User: The target is a plasmid stabilization protein from Cyanophyceae.

Target sequence: MSNYSLTDQAIEDINEICDYLSNFNLDSATEFLNSIENKCQFLAQFPNMGRSYAELLPELRGISVNPYIIFYRLIKDDVEIIRVVNGYRNIESLFSESDI

Starting nanobody: EVKLVESGGGLVQPGGSLRLSCAASGRTDHIIIMGWYRQTPGKQRDLVAGIGSYGSTSYGDSVKGRFTISRDNTKNTVYLQMNSLKPEDTAVYYCAARRITRSAIGLTLYWGQGTQVTVSS

Here is the predicted structure of the unmutated complex.
Amino acid sequence: MSNYSLTDQAIEDINEICDYLSNFNLDSATEFLNSIENKCQFLAQFPNMGRSYAELLPELRGISVNPYIIFYRLIKDDVEIIRVVNGYRNIESLFSESDI
Amino acid sequence: EVKLVESGGGLVQPGGSLRLSCAASGRTDHIIIMGWYRQTPGKQRDLVAGIGSYGSTSYGDSVKGRFTISRDNTKNTVYLQMNSLKPEDTAVYYCAARRITRSAIGLTLYWGQGTQVTVSS
Repeated sequence: MSNYSLTDQAIEDINEICDYLSNFNLDSATEFLNSIENKCQFLAQFPNMGRSYAELLPELRGISVNPYIIFYRLIKDDVEIIRVVNGYRNIESLFSESDI
Repeated sequence: EVKLVESGGGLVQPGGSLRLSCAASGRTDHIIIMGWYRQTPGKQRDLVAGIGSYGSTSYGDSVKGRFTISRDNTKNTVYLQMNSLKPEDTAVYYCAARRITRSAIGLTLYWGQGTQVTVSS
């Protein structure tokens, strides 16, 4: 039975996007939240539907919610949402090596 | 759960001002949007104003330039400054909040009990 969960950074990513979209109107922020939730539920049922982003990090996968990308990995039976970012960002810099 | 408590409603003459407050308590981590809706009898709740975690704001067309939403994150409290009030602003005003959880993005809005605002001569 597959479930999804959000990392702290993914929650912050979503929060920042919602705040940005609210600057234009709350309907856009609401639509974004609905779209991300629907896609995360979809990934919980079909975790391999995203493409591989292994060139950025081992076992990293991603799926689009245009213009955003949901980055995730699989932990046993679960989907862990790592980041939610605008696809026009410099994606490589998000996954640079660090001492974390 | 999130509990929202509104205050500051009342009776005011046209052209007057009121300031509404909404205090959030309980599970207040990761509240990403707070706002105000209003409802007149027999109608649906209409968006009045919303504010994000980092201070971005949005307003309904009928209140732009007259109402100002603000947020005090240290008190988990949202304010609505209502100026130049009109009889058409008469309604029950509800505070609302949307929260993200680790296992759900929190599509449920939490609602306060409402505070009456009446603009009448």

Advisor: Every structure and change in binding described here is a computational prediction, unconfirmed by measurement.

User: In the first round, what happens to binding when the nanobody carries I32Y/I100V?

Advisor: Predicted binding deteriorates, so the start remains the incumbent, the best design so far. Binder I32 in CDR1 rests against target N15, C18 and L33, and I100 in CDR3 against target I11 and I14. The variant cannot be placed reliably, so crowding by tyrosine or looser packing by valine is only a guess.

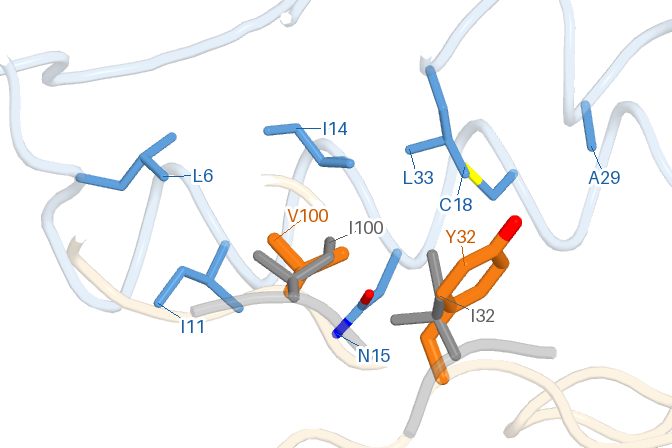
I32Y/I100V near target I11, I14, N15, C18 and L33, with old side chains gray, new ones orange and target residues blue. These views use one predicted model apiece and draw its polar contacts as dashes; a bond that most other predictions lack is treated as absent in the text.

User: Suppose I introduce S56K/I105V. What happens?

Advisor: Binding is predicted to decrease. In CDR2, lysine loses serine's hydrogen bonds to target D19, and binder S53 loses its bond to target N15. In CDR3, valine keeps a backbone bond to target Y4 but gives up isoleucine's contacts with I14, L33, I36 and E37. Either edit could be responsible.

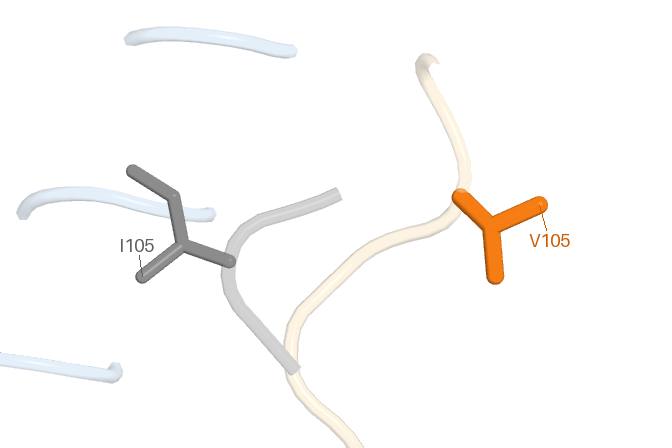
I105V, with the old binder superimposed on the new pose.

User: Is G52L a stronger or weaker binder than the incumbent?

Advisor: A weaker one, by prediction. This CDR2 glycine only grazes target D19, whereas leucine presses against C18, D19 and S22. However, binder S53 and Y54 lose hydrogen bonds to target D19 and E12, respectively, suggesting that the added bulk displaces the loop from the helix.

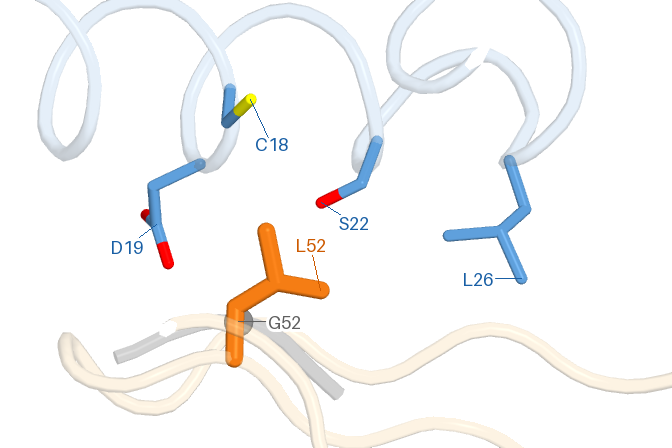
G52L beside target C18, D19, S22 and L26.

User: What does G55A do to binding?

Advisor: It probably stays level in the model. Glycine and alanine both just skim target D19, so this CDR2 position seems to have room for a methyl group without profiting from it.

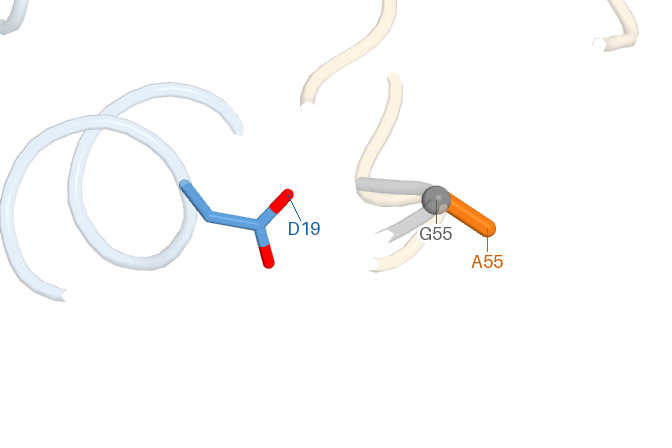
G55A beside target D19.

User: And if I introduce Y54D/R102S?

Advisor: Predicted binding decreases sharply. Binder Y54 in CDR2 hydrogen-bonds to target E12 and lies along N15, E16 and D19, while R102 in CDR3 bonds to target L6 and forms a salt bridge with D8. The variant has no trustworthy placement. Plausibly, aspartate is repelled by the acidic helix, and serine cannot replace the salt bridge.

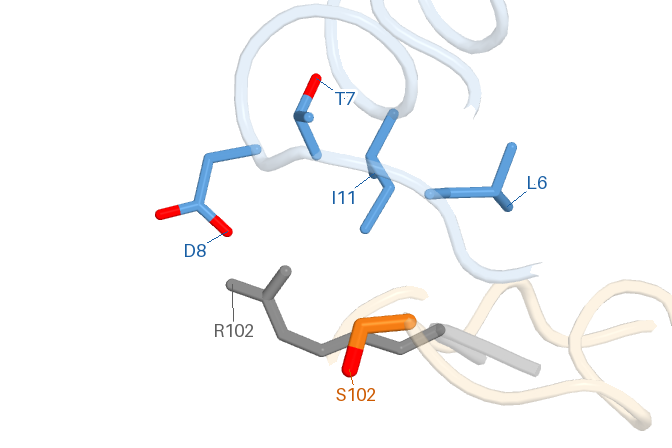
R102S near target L6, T7, D8 and I11.

User: Does R102H make a stronger binder or a weaker one?

Advisor: Neither; it is predicted to bind equivalently. Histidine keeps the backbone pairing with target L6, trades the D8 salt bridge for a hydrogen bond and touches I11. The salt bridge therefore looks replaceable.

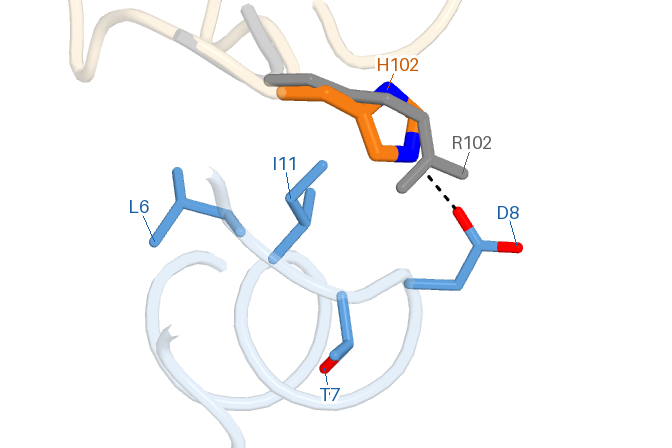
R102H near target L6, T7, D8 and I11.

User: What happens when the binder carries G55D?

Advisor: Binding is expected to stay level. Aspartate, like glycine, hardly meets target D19, which may be why its charge is tolerated. Binder L107 loses contact with target N34 at no evident cost.

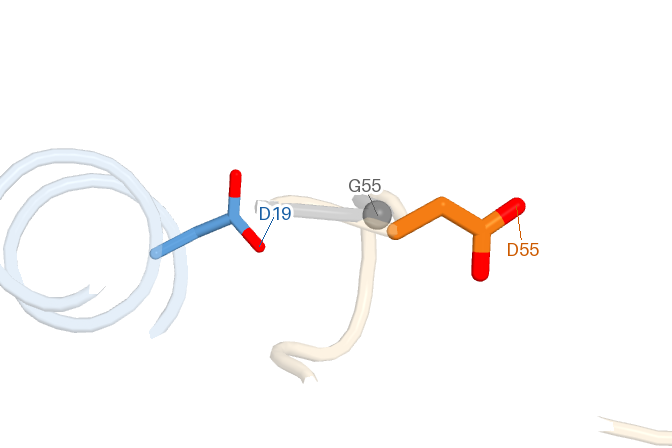
G55D beside target D19.

User: Say I introduce T57S. What follows?

Advisor: Predicted binding increases, and this variant becomes the incumbent. Both side chains at this CDR2 position merely brush target S22 and N23, and binder Y54 loses its packing against target N15. The contacts do not explain the gain.

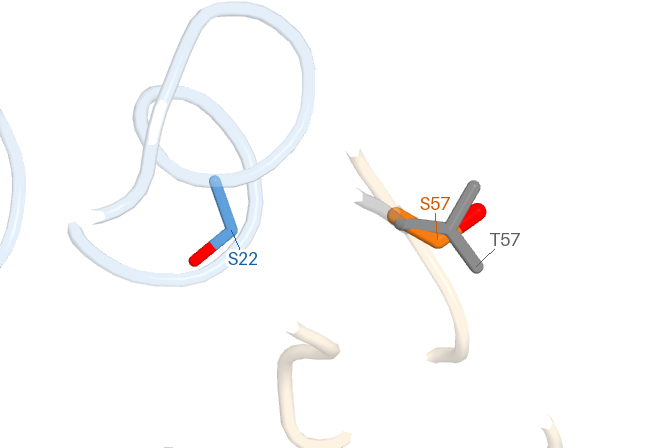
T57S beside target S22.

User: Is Y54R/R102S stronger or weaker than that incumbent?

Advisor: Weaker, as modelled. Binder R54 forms salt bridges with target E12 and E16, but S102 keeps only the backbone pairing with target L6, losing the D8 bridge. Binder S103 and I105 also lose backbone bonds to target Y4 and E37. A loosened CDR3 may outweigh the new charge pairs, though neither edit is tested alone.

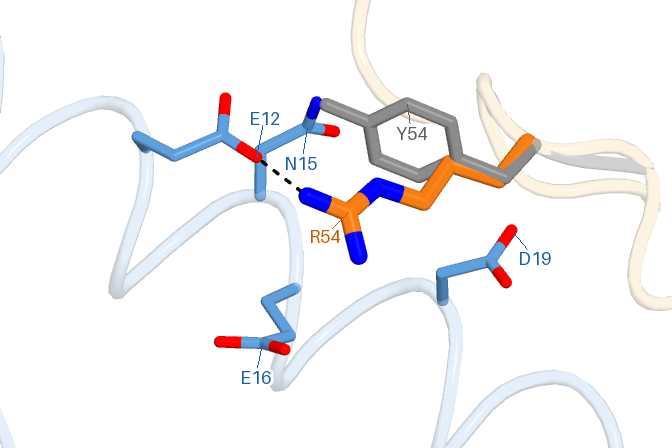
Y54R among target E12, N15, E16 and D19.

User: How does binding respond to S56G?

Advisor: It is predicted to improve, and the edit is kept. Glycine gives up serine's side-chain bonds to target D19 but retains the backbone bond. Binder S57 and S58 gain backbone bonds to target N23 and S22, respectively, so a smaller, more flexible residue may let CDR2 settle against the helix.

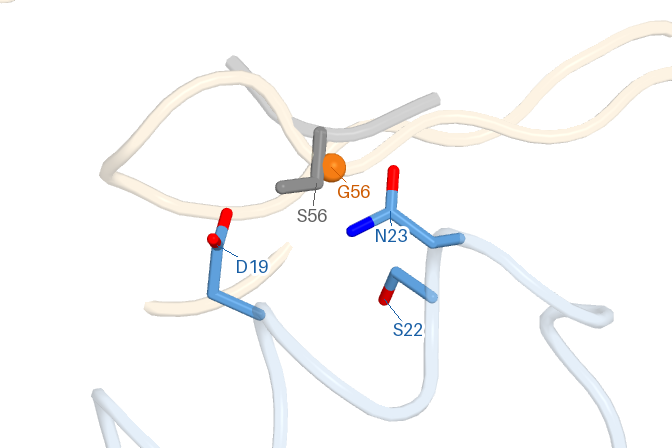
S56G near target D19, S22 and N23.

User: What if I add R98I/L107G?

Advisor: Computed binding increases, and both edits join the incumbent. These CDR3 positions now make little contact: residue 98 grazes target T30 and L33 before and after, and 107 has no lasting partner. Elsewhere, binder I32, R102 and I105 gain contacts with target C18, I11 and C40, respectively, while binder I100 loses target I14 and binder I105 loses target L33. The benefit seems indirect, perhaps through the loop's shape.

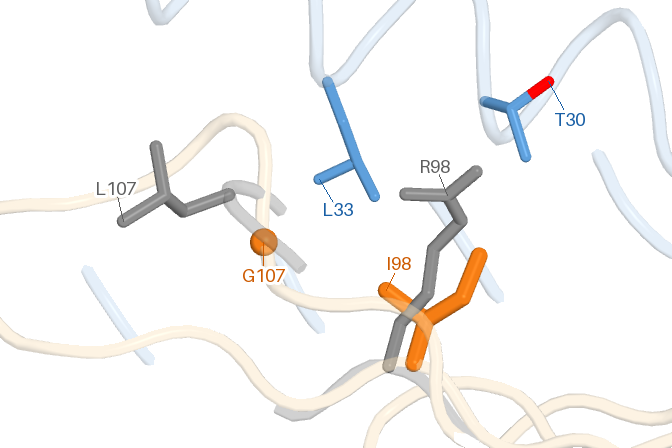
R98I/L107G with target T30 and L33.

User: Which describes I32V/I105A, stronger or weaker?

Advisor: Stronger, by prediction, so both edits carry forward. Binder V32 keeps target N15 but lets go of C18 and L33. Binder A105 keeps its backbone bonds to target Y4 and E37, although its packing shrinks to L6 alone. Meanwhile, binder I33 gains target A29, and binder I100 gains target I11 and I14. Together, the smaller side chains may let their neighbours fit better.

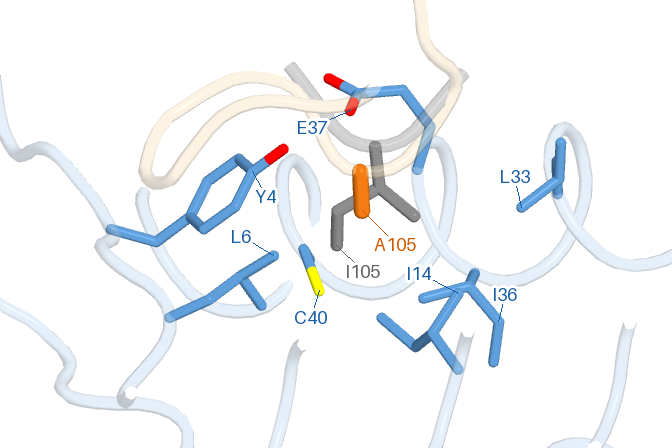
I105A with target Y4, L6, I14, L33, I36, E37 and C40.

User: What happens to binding with G52Y/S57H?

Advisor: It is expected to deteriorate greatly. Tyrosine reaches target C18, S22, L26 and A29, but binder S53 and G55 lose their backbone bonds to target D19. Histidine also loses serine's backbone bond to target N23. As with G52L, bulk at 52 seems to pry CDR2 away, though S57H may share the blame.

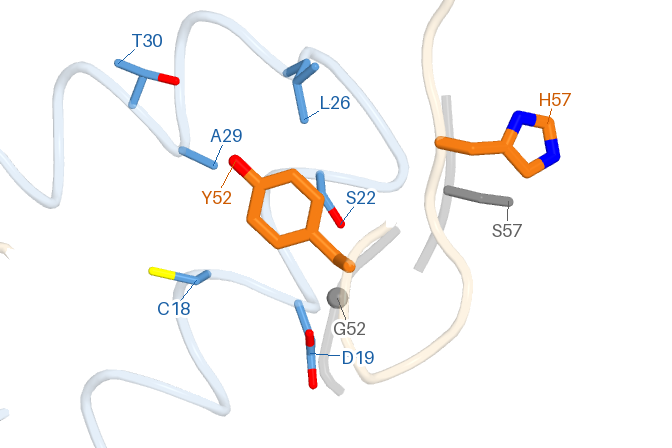
G52Y/S57H near target C18, D19, S22, L26 and A29.

User: Suppose this round's edit is G50F. What happens?

Advisor: Predicted binding stays put, and so does the incumbent. This CDR2 glycine scarcely reaches target L26, while phenylalanine covers S22, N25 and L26. Binder S58 switches hydrogen-bond partners, binder V32 gains target C18, and binder I33 loses target A29. The gains and losses may cancel.

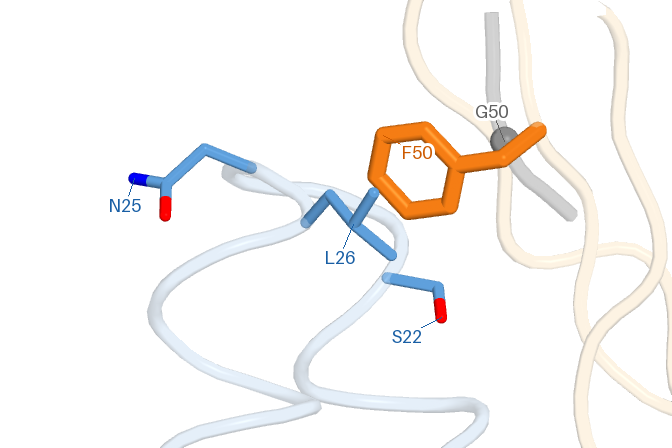
G50F beside target S22, N25 and L26.

User: Is S57A/A104N stronger or weaker than the incumbent?

Advisor: Neither; modelled binding is equivalent, and the pair is not kept. Binder residue 57 loses its backbone bond to target N23, while 104 in CDR3 goes from a glancing contact to a backbone bond with target Y4, possibly an even trade.

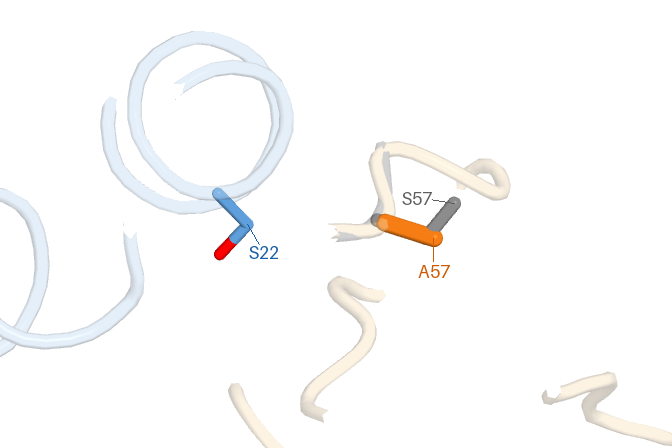
S57A beside target S22.

User: What happens when the binder carries G50L?

Advisor: Binding is predicted to stay level, leaving the incumbent unchanged. Leucine adds packing against target S22 and L26, but binder I33 loses its own contact with L26, and binder S58 again changes partners. As with phenylalanine, filling this space appears mainly to redistribute contacts.

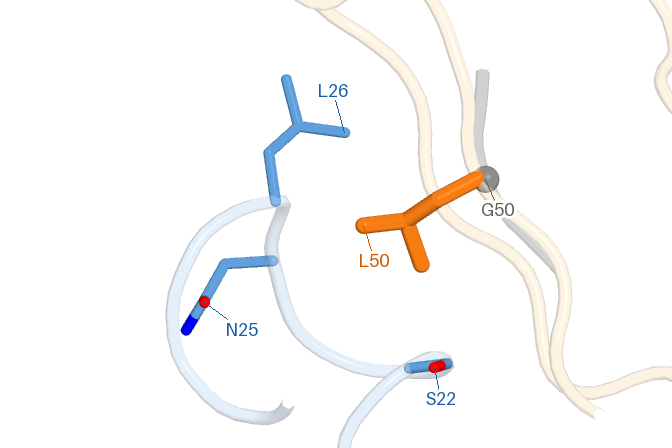
G50L beside target S22, N25 and L26.

User: Which design is best overall?

Advisor: The one carrying I32V/S56G/T57S/R98I/I105A/L107G. It is predicted to bind far better than the start, with a confidently modelled interface.

Its sequence: EVKLVESGGGLVQPGGSLRLSCAASGRTDHIVIMGWYRQTPGKQRDLVAGIGSYGGSSYGDSVKGRFTISRDNTKNTVYLQMNSLKPEDTAVYYCAAIRITRSAAGGTLYWGQGTQVTVSS

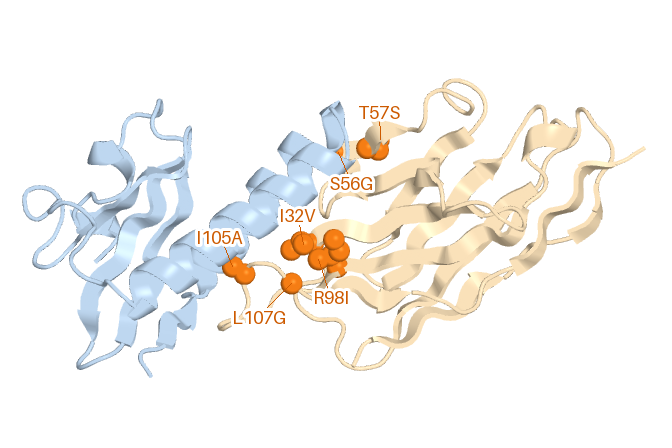
The whole final complex, with the target pale blue, the binder pale orange and side chains that differ from the start as orange spheres.

User: What does this target want from a binder?

Advisor: The predictions favor close backbone contact in two places. Binder residues 53 to 58 hydrogen-bond along target D19, S22 and N23, and do best with glycine at 52 and 56 and a small residue such as serine at 57. In CDR3, the backbones of residues 102, 103, 105 and 106 hold target Y4, L6 and E37.

Around these, the favored design has hydrophobic side chains: binder I33 and L47 on target L26, and binder I100 on target I11 and I14. Hydrogen-bond donors face the acidic residues, with binder Y54 at target E12 and arginine or histidine at 102 opposite target D8. Binder V32 with A105, and I98 with G107, are supported only as pairs.

The predictions argue against bulk at binder position 52 and, less directly, against aspartate at 54, lysine at 56, tyrosine at 32 and serine at 102, each seen only alongside another edit. Larger residues at 50 and 55 bring no expected gain. Extra packing seems a poor bargain here when it costs the loops their hydrogen bonds.